# Substitutions in a nanobody against a putative bacterial aldolase

The target is a putative 4-hydroxy-4-methyl-2-oxoglutarate aldolase from bacteria.

Target sequence: MAQFANDTEMFDTMLDKLYASVISDVLDSLGARHQGMRADVRPIYEGAVVVGRAYPVLTADVYKLVDDPYGPEIDAVDSLKPDDVMVVCTQRSTRTCFWGELLSTAARARGARGIVIDGTTRDVAQITKMKFPTFATGIYMVDSAGRSIVIDHGCPVDCGGVLVNPGDIIFGDIDGVVVIPRELEKEVVPLALEKVGKENQVRDELLKGSLLRDAYNKYGVL

Starting nanobody, numbered sequentially rather than by an antibody scheme: QVQLVESGGGLVQAGGSLRLSCAASGYIFNTYVMGWFRQAPGKEREGVAAMYPGNGVTLYADSVKGRFTISRDKGKNTVYLQMDSLKPEDTATYYCAASLSYYIKKDVDQWGQGTQVTVSS

In silico complex, binder last:
């Protein structure tokens, strides 16, 4: 069974060897069958891949300019720790973006690995150039002042239809975002590594011309 | 764009030590994953050590754990690789690397030109 000296080593291995779909399949096999975020949660640039510890943030819409409209958001970004992935619940608001280049710069300086937003971002060209992994449901230029405010952070949230607790593992790639509950991570990561090994064997047999039925009966994976 | 210049390579006897330096001409503090790679003749380039931005968490290849240490001097904008208990199999060209991506093994933005390390029996 794989053992890691720290989270950063585990996440480096996960980036190297795993993908969202294999993690999702292992979660299914453990009975955690609802860990995939909605399909509209997408990487905003080609090649974005993220893994890390969830730092959840909750926003709410507001309908007037408020005092210190950025204060709680600034506090949330400044609370990020190495290997964190910010996970944002906007309660499905479409009125404003949550994220941009300056927040990405600040988050990276704290050691964050990326962000997943059930909501929109702006500054896509700048974020792409800086290679800060960003997943969102859309792109929108309109600023949050007077439209949305952070009301809590470091708390459980629903993001993309999945309950995310602080410290859960977030994994995102081109196929989408999956959430590994903290209490399952010691089972999921080794089983996912094992499943990748079997998939490689199945692929090799299929390339030789084996019927899919025969390969499936032999290895039990798809 | 960051430019990287390695120094400190040379010839050393087995069991000895060397310290490699990588001077950066651009801002690397809290922005880049910094790494050291090596390539022996006829072999693929392999990662040796990495340091992540922020509080500087470090990772090492299994073949060098306990013998090599990556570190930095923020004031000099320089990353180091301290290599102790050197073995002949450590003989290689050593490269400094910088990446905006956390997956530095596959996504390097800038390479140094390399410095030769030769470990004799």
């Amino acid at each position: 069974m794989a053992q890691f000296a720290n989270d950063t080593e585990m996440f480096d291995t996960m980036l190297d060897k795993l993908y969202a779909s294999v993690i999702s399949d292992v979660l299914d096999s453990l009975g955690a069958r609802h860990q995939g975020m909605r399909a509209d949660v997408r990487p905003i640039y080609e090649g974005a891949v993220v893994v890390g510890r969830a730092y959840p943030v909750l926003t709410a819409d507001v309908y007037k300019l408020v005092d210190d409209p950025y204060g709680p958001e600034i506090d949330a970004v400044d609370s990020l720790k190495p290997d964190d992935v910010m996970v944002v619940c906007t309660q499905r608001s479409t009125r404003t973006c949550f994220w941009g280049e300056l927040l990405s710069t600040a988050a990276r300086a704290r050691g964050a690995r990326g962000i997943v937003i059930d909501g929109t971002t702006r500054d896509v060209a700048q974020i792409t150039k800086m290679k800060f992994p960003t997943f969102a449901t859309g792109i929108y230029m309109v600023d949050s002042a007077g439209r949305s405010i952070v009301i809590d952070h470091g708390c459980p949230v629903d993001c993309g239809g999945v309950l995310v607790n602080p410290g859960d593992i977030i994994f995102g790639d081109i196929d989408g975002v999956v959430v590994i509950p903290r209490e399952l991570e010691k089972e999921v990561v080794p089983l996912a590594l094992e499943k990748v090994g079997k998939e490689n064997q199945v692929r090799d047999e299929l390339l030789k011309g084996s019927l899919l039925r025969d390969a499936y009966n032999k290895y039990g994976v798809l | 764009q960051v430019q990287l210049v390695e120094s400190g390579g040379g010839l050393v006897q087995a069991g000895g030590s060397l310290r490699l330096s990588c001077a950066a001409s651009g801002y690397i503090f809290n922005t880049y994953v910094m790494g050291w790679f090596r390539q022996a003749p006829g072999k693929e380039r392999e990662g040796v050590a990495a340091m992540y931005p922020g509080n500087g968490v470090t990772l090492y290849a299994d073949s060098v754990k306990g013998r090599f240490t990556i570190s930095r001097d923020k004031g000099k904008n320089t990353v180091y690789l301290q290599m102790d208990s050197l073995k002949p199999e450590d003989t290689a060209t050593y490269y400094c690397a910088a990446s905006l991506s956390y997956y530095i093994k596959k996504d390097v933005d800038q390479w140094g030109q390399g410095t030769q390390v030769t470990v004799s029996s």

Every structure, gain and loss described here is a computed prediction, not a measurement.

Trial 1. Y102R, in the binder's CDR3, ranks lower than the starting design, which remains the template for further substitutions. Tyr102 hydrogen-bonds to the backbone of target Gly111 and rests against Arg113. Arginine forms a salt bridge with target Asp12 but brings its positive charge close to Arg113. The binder shifts: its Lys105 gains a salt bridge to target Asp16, while its Asn30, Tyr52 and Asn55 lose their packing. Repulsion and lost packing probably outweigh the new charge pairs.

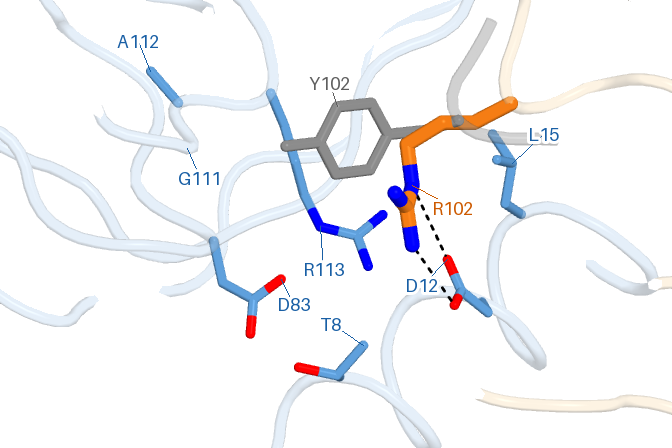
Y102R, with the old side chain in gray, the new one in orange and target residues, including Asp12, Gly111 and Arg113, in blue. In every panel, a dashed line is a polar contact in that particular model; only those that persist from model to model count as bonds in the text.

Trial 2. N30H in CDR1 and Y103M in CDR3 together score far below the template. Binder Asn30 lies against target Ala109, while Tyr103 covers target Leu15 and Asp16 and hydrogen-bonds to the latter. Histidine is bulkier than asparagine, and methionine lacks tyrosine's hydroxyl. The variant cannot be placed reliably on the target, and either change could be responsible.

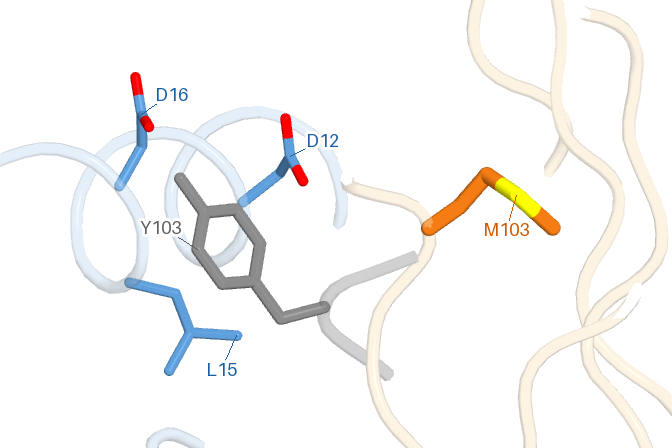
Y103M laid onto the template's pose, beside target Asp12, Leu15 and Asp16.

Trial 3. With S101L and D107G, both in CDR3, predicted binding is much weaker. Binder Ser101 only grazes target Lys131, whereas Asp107 forms a salt bridge with it. Glycine removes that charge and may loosen the loop, while leucine adds bulk nearby. No dependable complex emerges, and the two effects cannot be separated.

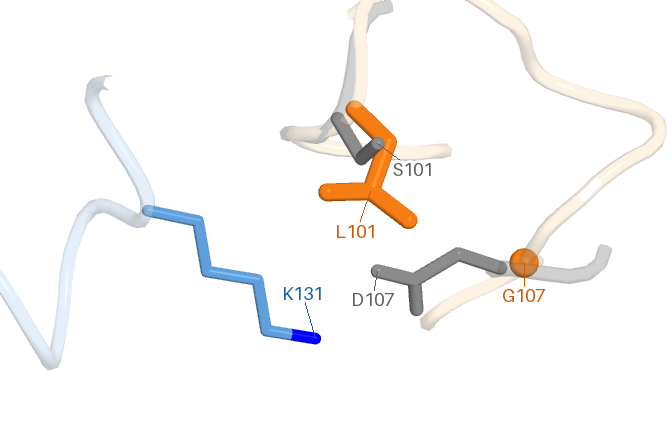
S101L and D107G with target Lys131.

Trial 4. The combination of L59H in CDR2 and L100I in CDR3 is predicted to be very damaging. Binder Leu59 lies along a target helix at Thr8, Glu9 and Asp12. Binder Leu100 nestles against target Arg108, Met130 and Lys131, with a backbone hydrogen bond to Arg108. A polar ring at one site or altered branching at the other could spoil the fit, but the variant's position is too uncertain to tell.

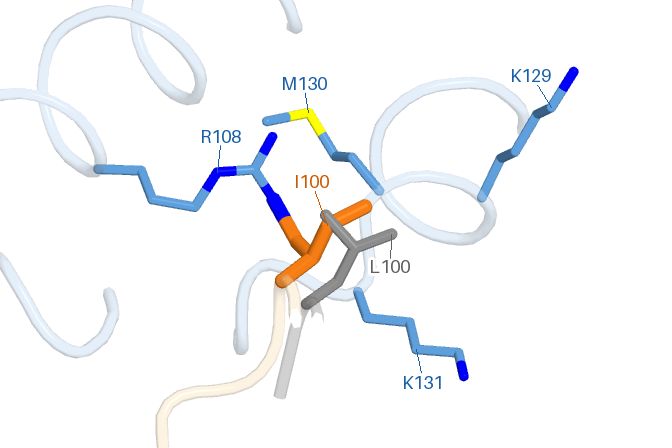
L100I with target Arg108, Lys129, Met130 and Lys131.

Trial 5. Y102P ranks far lower than the template. Proline can reproduce neither tyrosine's hydroxyl bond to target Gly111 nor its broad contact with Arg113, and it constrains the CDR3 backbone. Any of these might explain why no convincing binding arrangement is found.

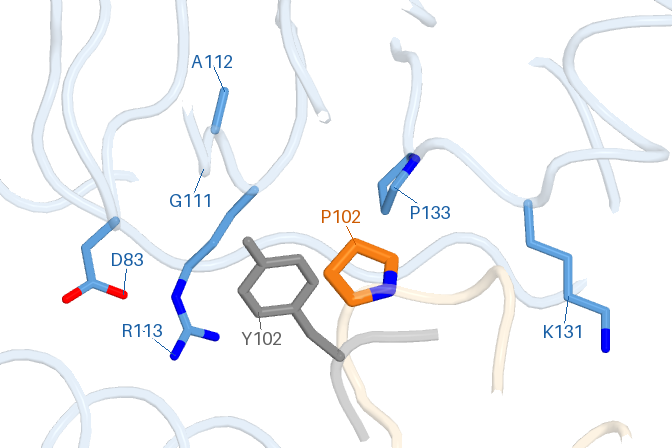
Y102P among target residues including Gly111, Ala112 and Arg113.

Trial 6. D109Y, near the end of CDR3, is predicted to bind much worse. In the template, Asp109 joins Asp107 in pairing with target Lys131. Tyrosine is large and uncharged, and the variant has no well-defined place on the target. Since this substitution comes alone, it suggests that a compact acidic side chain matters here.

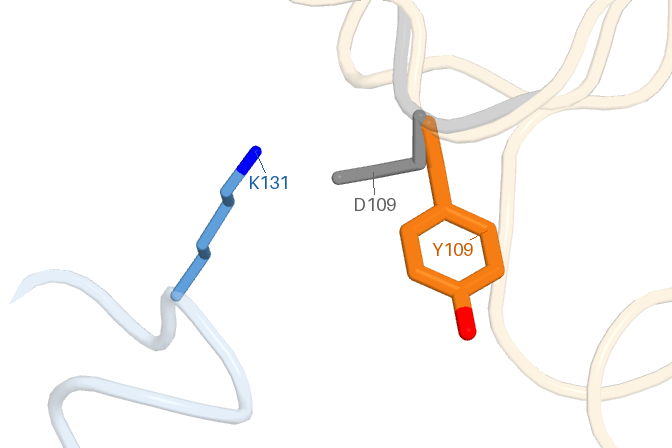
D109Y overlaid on the template's pose, next to target Lys131.

Trial 7. L59A with Y102D scores far below the template. Alanine gives up most of the surface that binder Leu59 offers to target Thr8, Glu9 and Asp12. Aspartate could in principle attract target Arg113, but it lacks the ring and reach of binder Tyr102. Lost packing at either site is a plausible cause, though the modelled complex is too unreliable to show it.

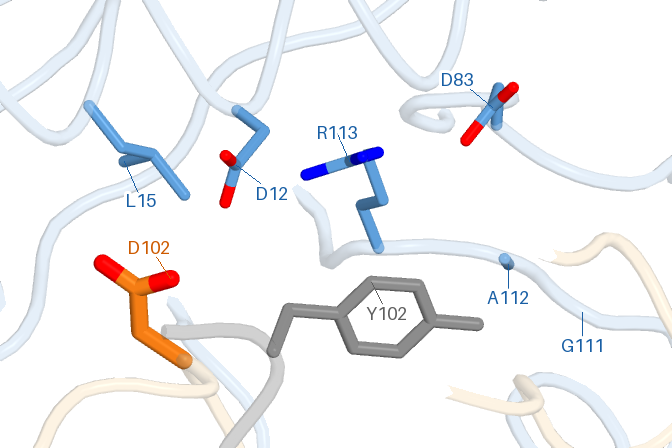
Y102D laid onto the template's pose, with target residues including Asp83, Gly111 and Arg113.

Trial 8. L100I on its own ranks lower than the template. Isoleucine is about as hydrophobic as leucine but branches closer to the backbone, which may suit the surface of target Arg108, Met130 and Lys131 less well. Its contacts again cannot be established. The drop is smaller than in trial 4, suggesting that L59H adds harm there.

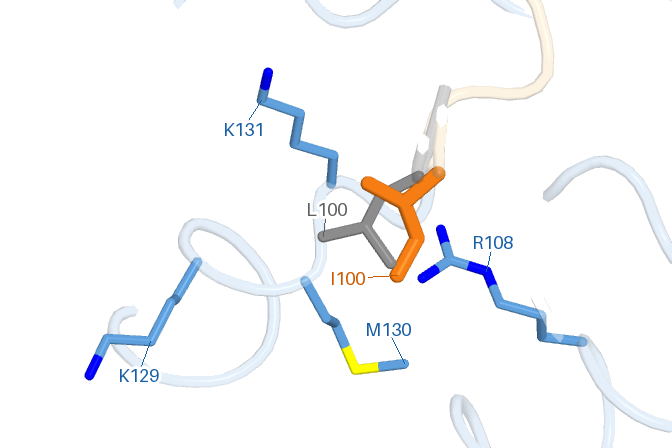
L100I beside target Arg108, Lys129, Met130 and Lys131.

Trial 9. T31Q, in CDR1, is predicted to bind much better and becomes part of the template. Binder Thr31 scarcely reaches target Arg108. The longer glutamine lies against target Thr105 and Arg108, hydrogen-bonds to the backbone of Thr105 and makes a backbone hydrogen bond to Arg108. Binder Asn30 also gains a main-chain hydrogen bond with target Ala109. Extra reach and a polar tip appear to turn a marginal contact into a close fit.

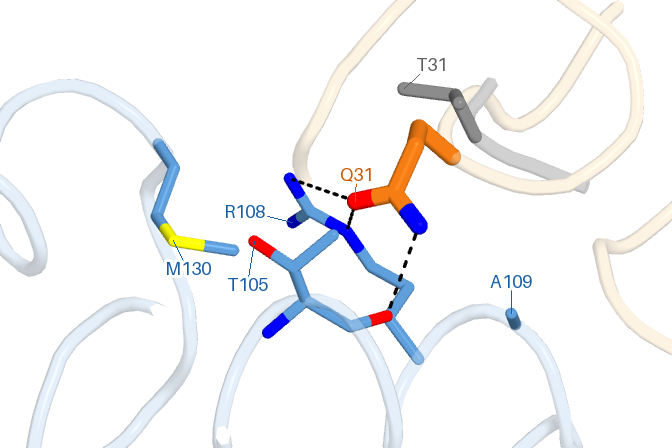
T31Q with target Thr105, Arg108, Ala109 and Met130.

Trial 10. N55K in CDR2 and Y103I in CDR3 rank far lower than the new template. Binder Asn55 sits against target Pro82, and Tyr103 engages target Leu15 and Asp16. Lysine brings length and charge to a nonpolar contact, while isoleucine's side chain cannot hydrogen-bond to Asp16. With both changed and no trustworthy complex, neither can be singled out.

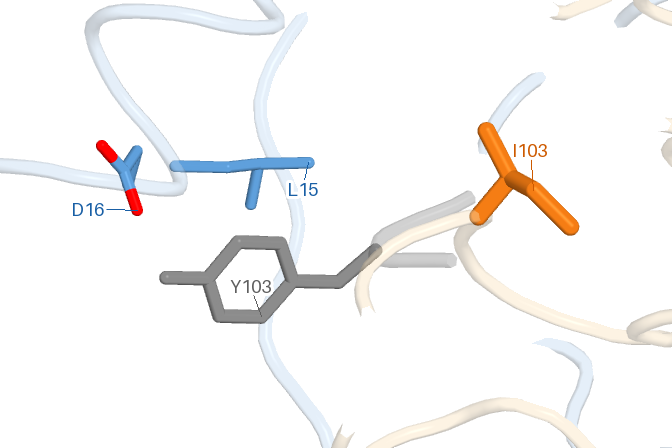
Y103I overlaid on the template's pose, with target Leu15 and Asp16.

Trial 11. Y103R and I104F, neighbours in CDR3, are together predicted to be advantageous, and both join the template. Arg103 keeps the contact with target Leu15 but gives up tyrosine's contacts with Asp16. Binder Lys106 now engages that aspartate through a salt bridge and a hydrogen bond to its backbone. Residue 104 makes no lasting target contact before or after. The pair may reposition the loop against this acidic helix, but their separate contributions are unknown.

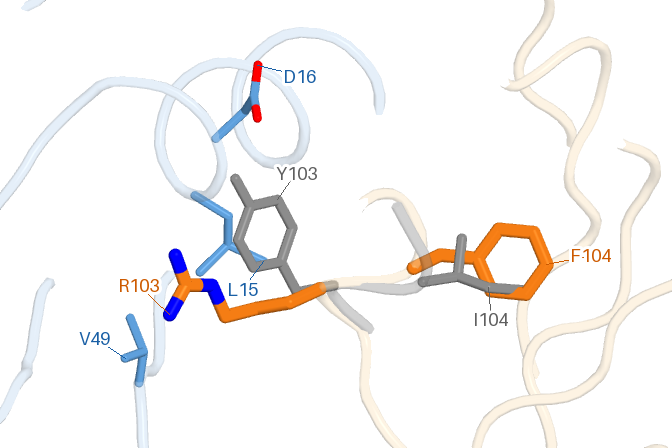
Y103R and I104F with target Leu15, Asp16 and Val49.

Trial 12. P53L, in CDR2, makes predicted binding much weaker. Pro53 rests on target Arg108, whereas leucine finds no consistent partner. The binder also loses Asn30's packing on target Ala109, Gln31's backbone bond to Arg108 and Tyr102's bond to Gly111. Because the effects spread into the other loops, proline's rigidity may help to organize the binding surface.

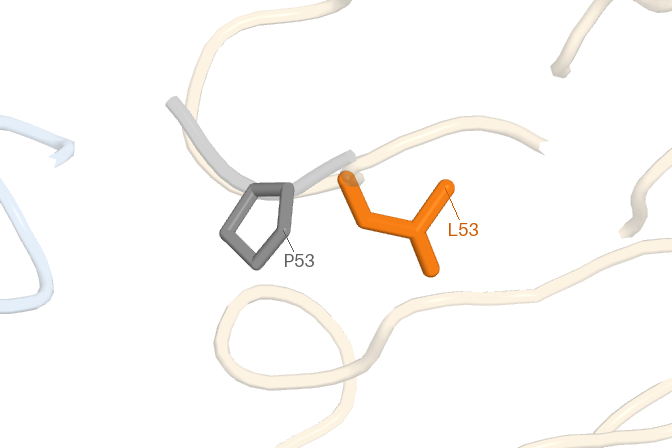
P53L, with the old binder laid onto the new pose and no target residue close enough to draw.

Trial 13. R103M with K106R, both in CDR3, scores far below the template. Methionine might preserve Arg103's contact with target Leu15, but it removes a positive charge near an acidic helix. Arginine keeps the charge of binder Lys106 but changes the shape of the group facing target Asp16. The variant cannot be positioned with confidence, so the cause stays unresolved.

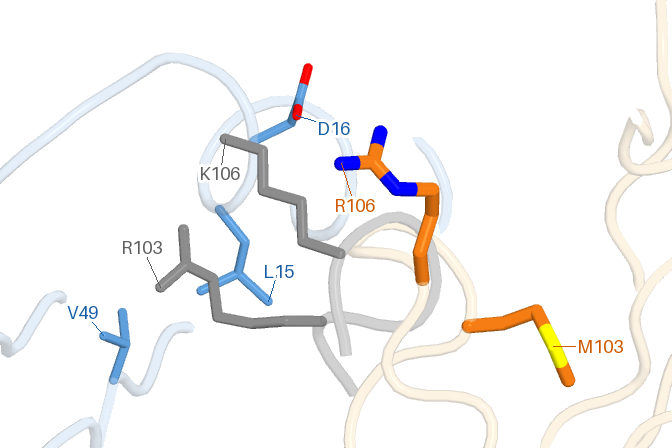
R103M and K106R with target Leu15, Asp16 and Val49.

Trial 14. G54R, in CDR2, is predicted to bind worse. Gly54 only skims the target from Arg108 to Gly111. Arginine presses against target Arg110 and Gly111 and hydrogen-bonds to the backbone of Ala109, but its charge lies close to that of Arg110. Binder Asn55 gains a hydrogen bond to target Thr8, while the binder's Asn30 and Pro53 lose packing and Gln31 loses its backbone bond to Arg108. Charge repulsion plausibly tips the balance.

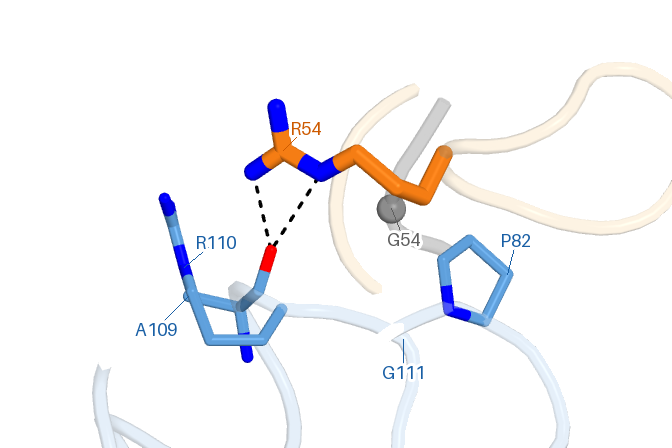
G54R with target Pro82, Ala109, Arg110 and Gly111.

Trial 15. P53M in CDR2 and S101D in CDR3 together rank far lower than the template. Methionine replaces the rigid ring that meets target Arg108. Aspartate might be expected to pair with target Lys131, which serine just brushes, but no reliable complex is available to show this. The result fits the cost of losing proline in trial 12 and leaves S101D's own effect open.

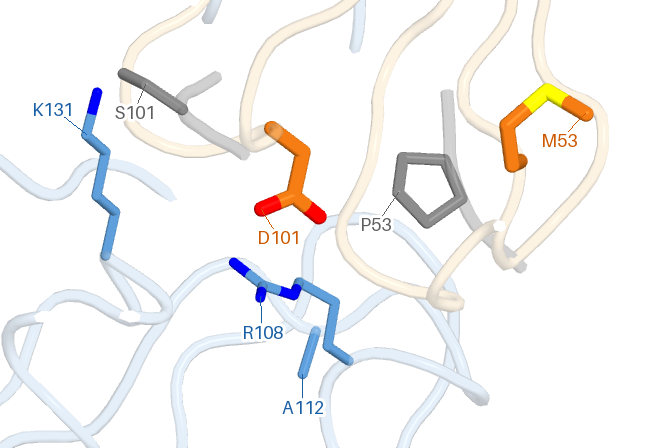
P53M and S101D laid onto the template's pose, with target Arg108, Ala112 and Lys131.

Trial 16. Y102G is predicted to be very damaging. The hydrogen bond to target Gly111 and the packing on Arg113 disappear, leaving only faint contact with target Asp12 and Leu15. Binder Ser101 and Lys106 gain packing on target Lys131 and Asp16 respectively, while Pro53 leaves Arg108. Together with the arginine and proline variants, this suggests that tyrosine's ring is hard to replace.

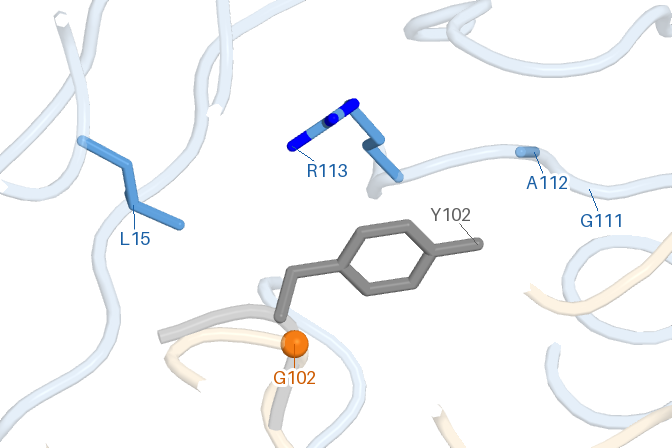
Y102G with target Leu15, Gly111, Ala112 and Arg113.

Trial 17. V33I in CDR1 and G54V in CDR2 score above the template, and both are kept. Residue 33 has no persistent target contact in either form, while Val54 fits against target Pro82, Arg110 and Gly111. As in trial 14, binder Asn55 gains a bond to target Thr8, and Asn30, Gln31 and Pro53 lose the same contacts. Valine may supply packing without arginine's repulsion, although an indirect contribution from Ile33 cannot be excluded.

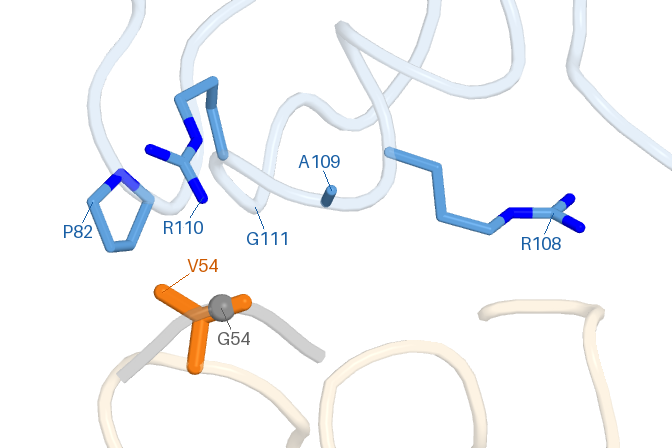
G54V with target Pro82, Arg108, Ala109, Arg110 and Gly111.

The best design overall carries T31Q, V33I, G54V, Y103R and I104F. It ranks far higher than the starting nanobody, and its interface is predicted with confidence.

Final sequence: QVQLVESGGGLVQAGGSLRLSCAASGYIFNQYIMGWFRQAPGKEREGVAAMYPVNGVTLYADSVKGRFTISRDKGKNTVYLQMDSLKPEDTATYYCAASLSYRFKKDVDQWGQGTQVTVSS

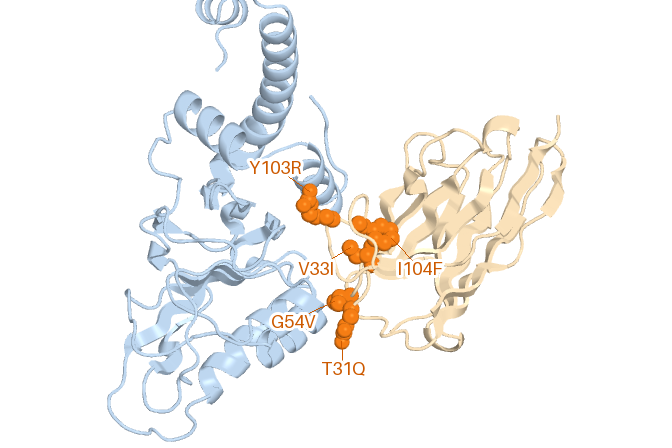
The whole final complex, with the target in pale blue, the binder in pale orange and the side chains that differ from the start as orange spheres.

For this target, the predictions favor a CDR3 that combines packing with complementary charge. Leucine at 100 suits target Arg108 and Met130, and tyrosine at 102 suits Arg113. Aspartates at 107 and 109 pair with target Lys131, while lysine at 105 pairs with Asp12. Arginine at 103, introduced alongside Phe104, lays its long side chain against target Leu15 and Val49.

In the other loops, the predictions favor glutamine at 31 against target Arg108, proline at 53, and a compact nonpolar valine at 54, tested only with Ile33. The binder's Tyr52, Asn55, Val57 and Leu59 cover the target helix at Thr8, Glu9 and Asp12 with a mix of packing and hydrogen bonds. Some earlier bonds, including those from Tyr102 to target Gly111 and Lys106 to target Asp16, are not evident in the final model, so they may be dispensable.

The predictions argue against placing positive charge beside target Arg110 or Arg113, replacing binder Pro53 or Tyr102, trading binder Asp109 for a bulky neutral residue, and even changing the branching of Leu100. Changes at binder positions 30, 55, 59, 101, 106 and 107 rank lower only as members of pairs, so the case against each is less certain.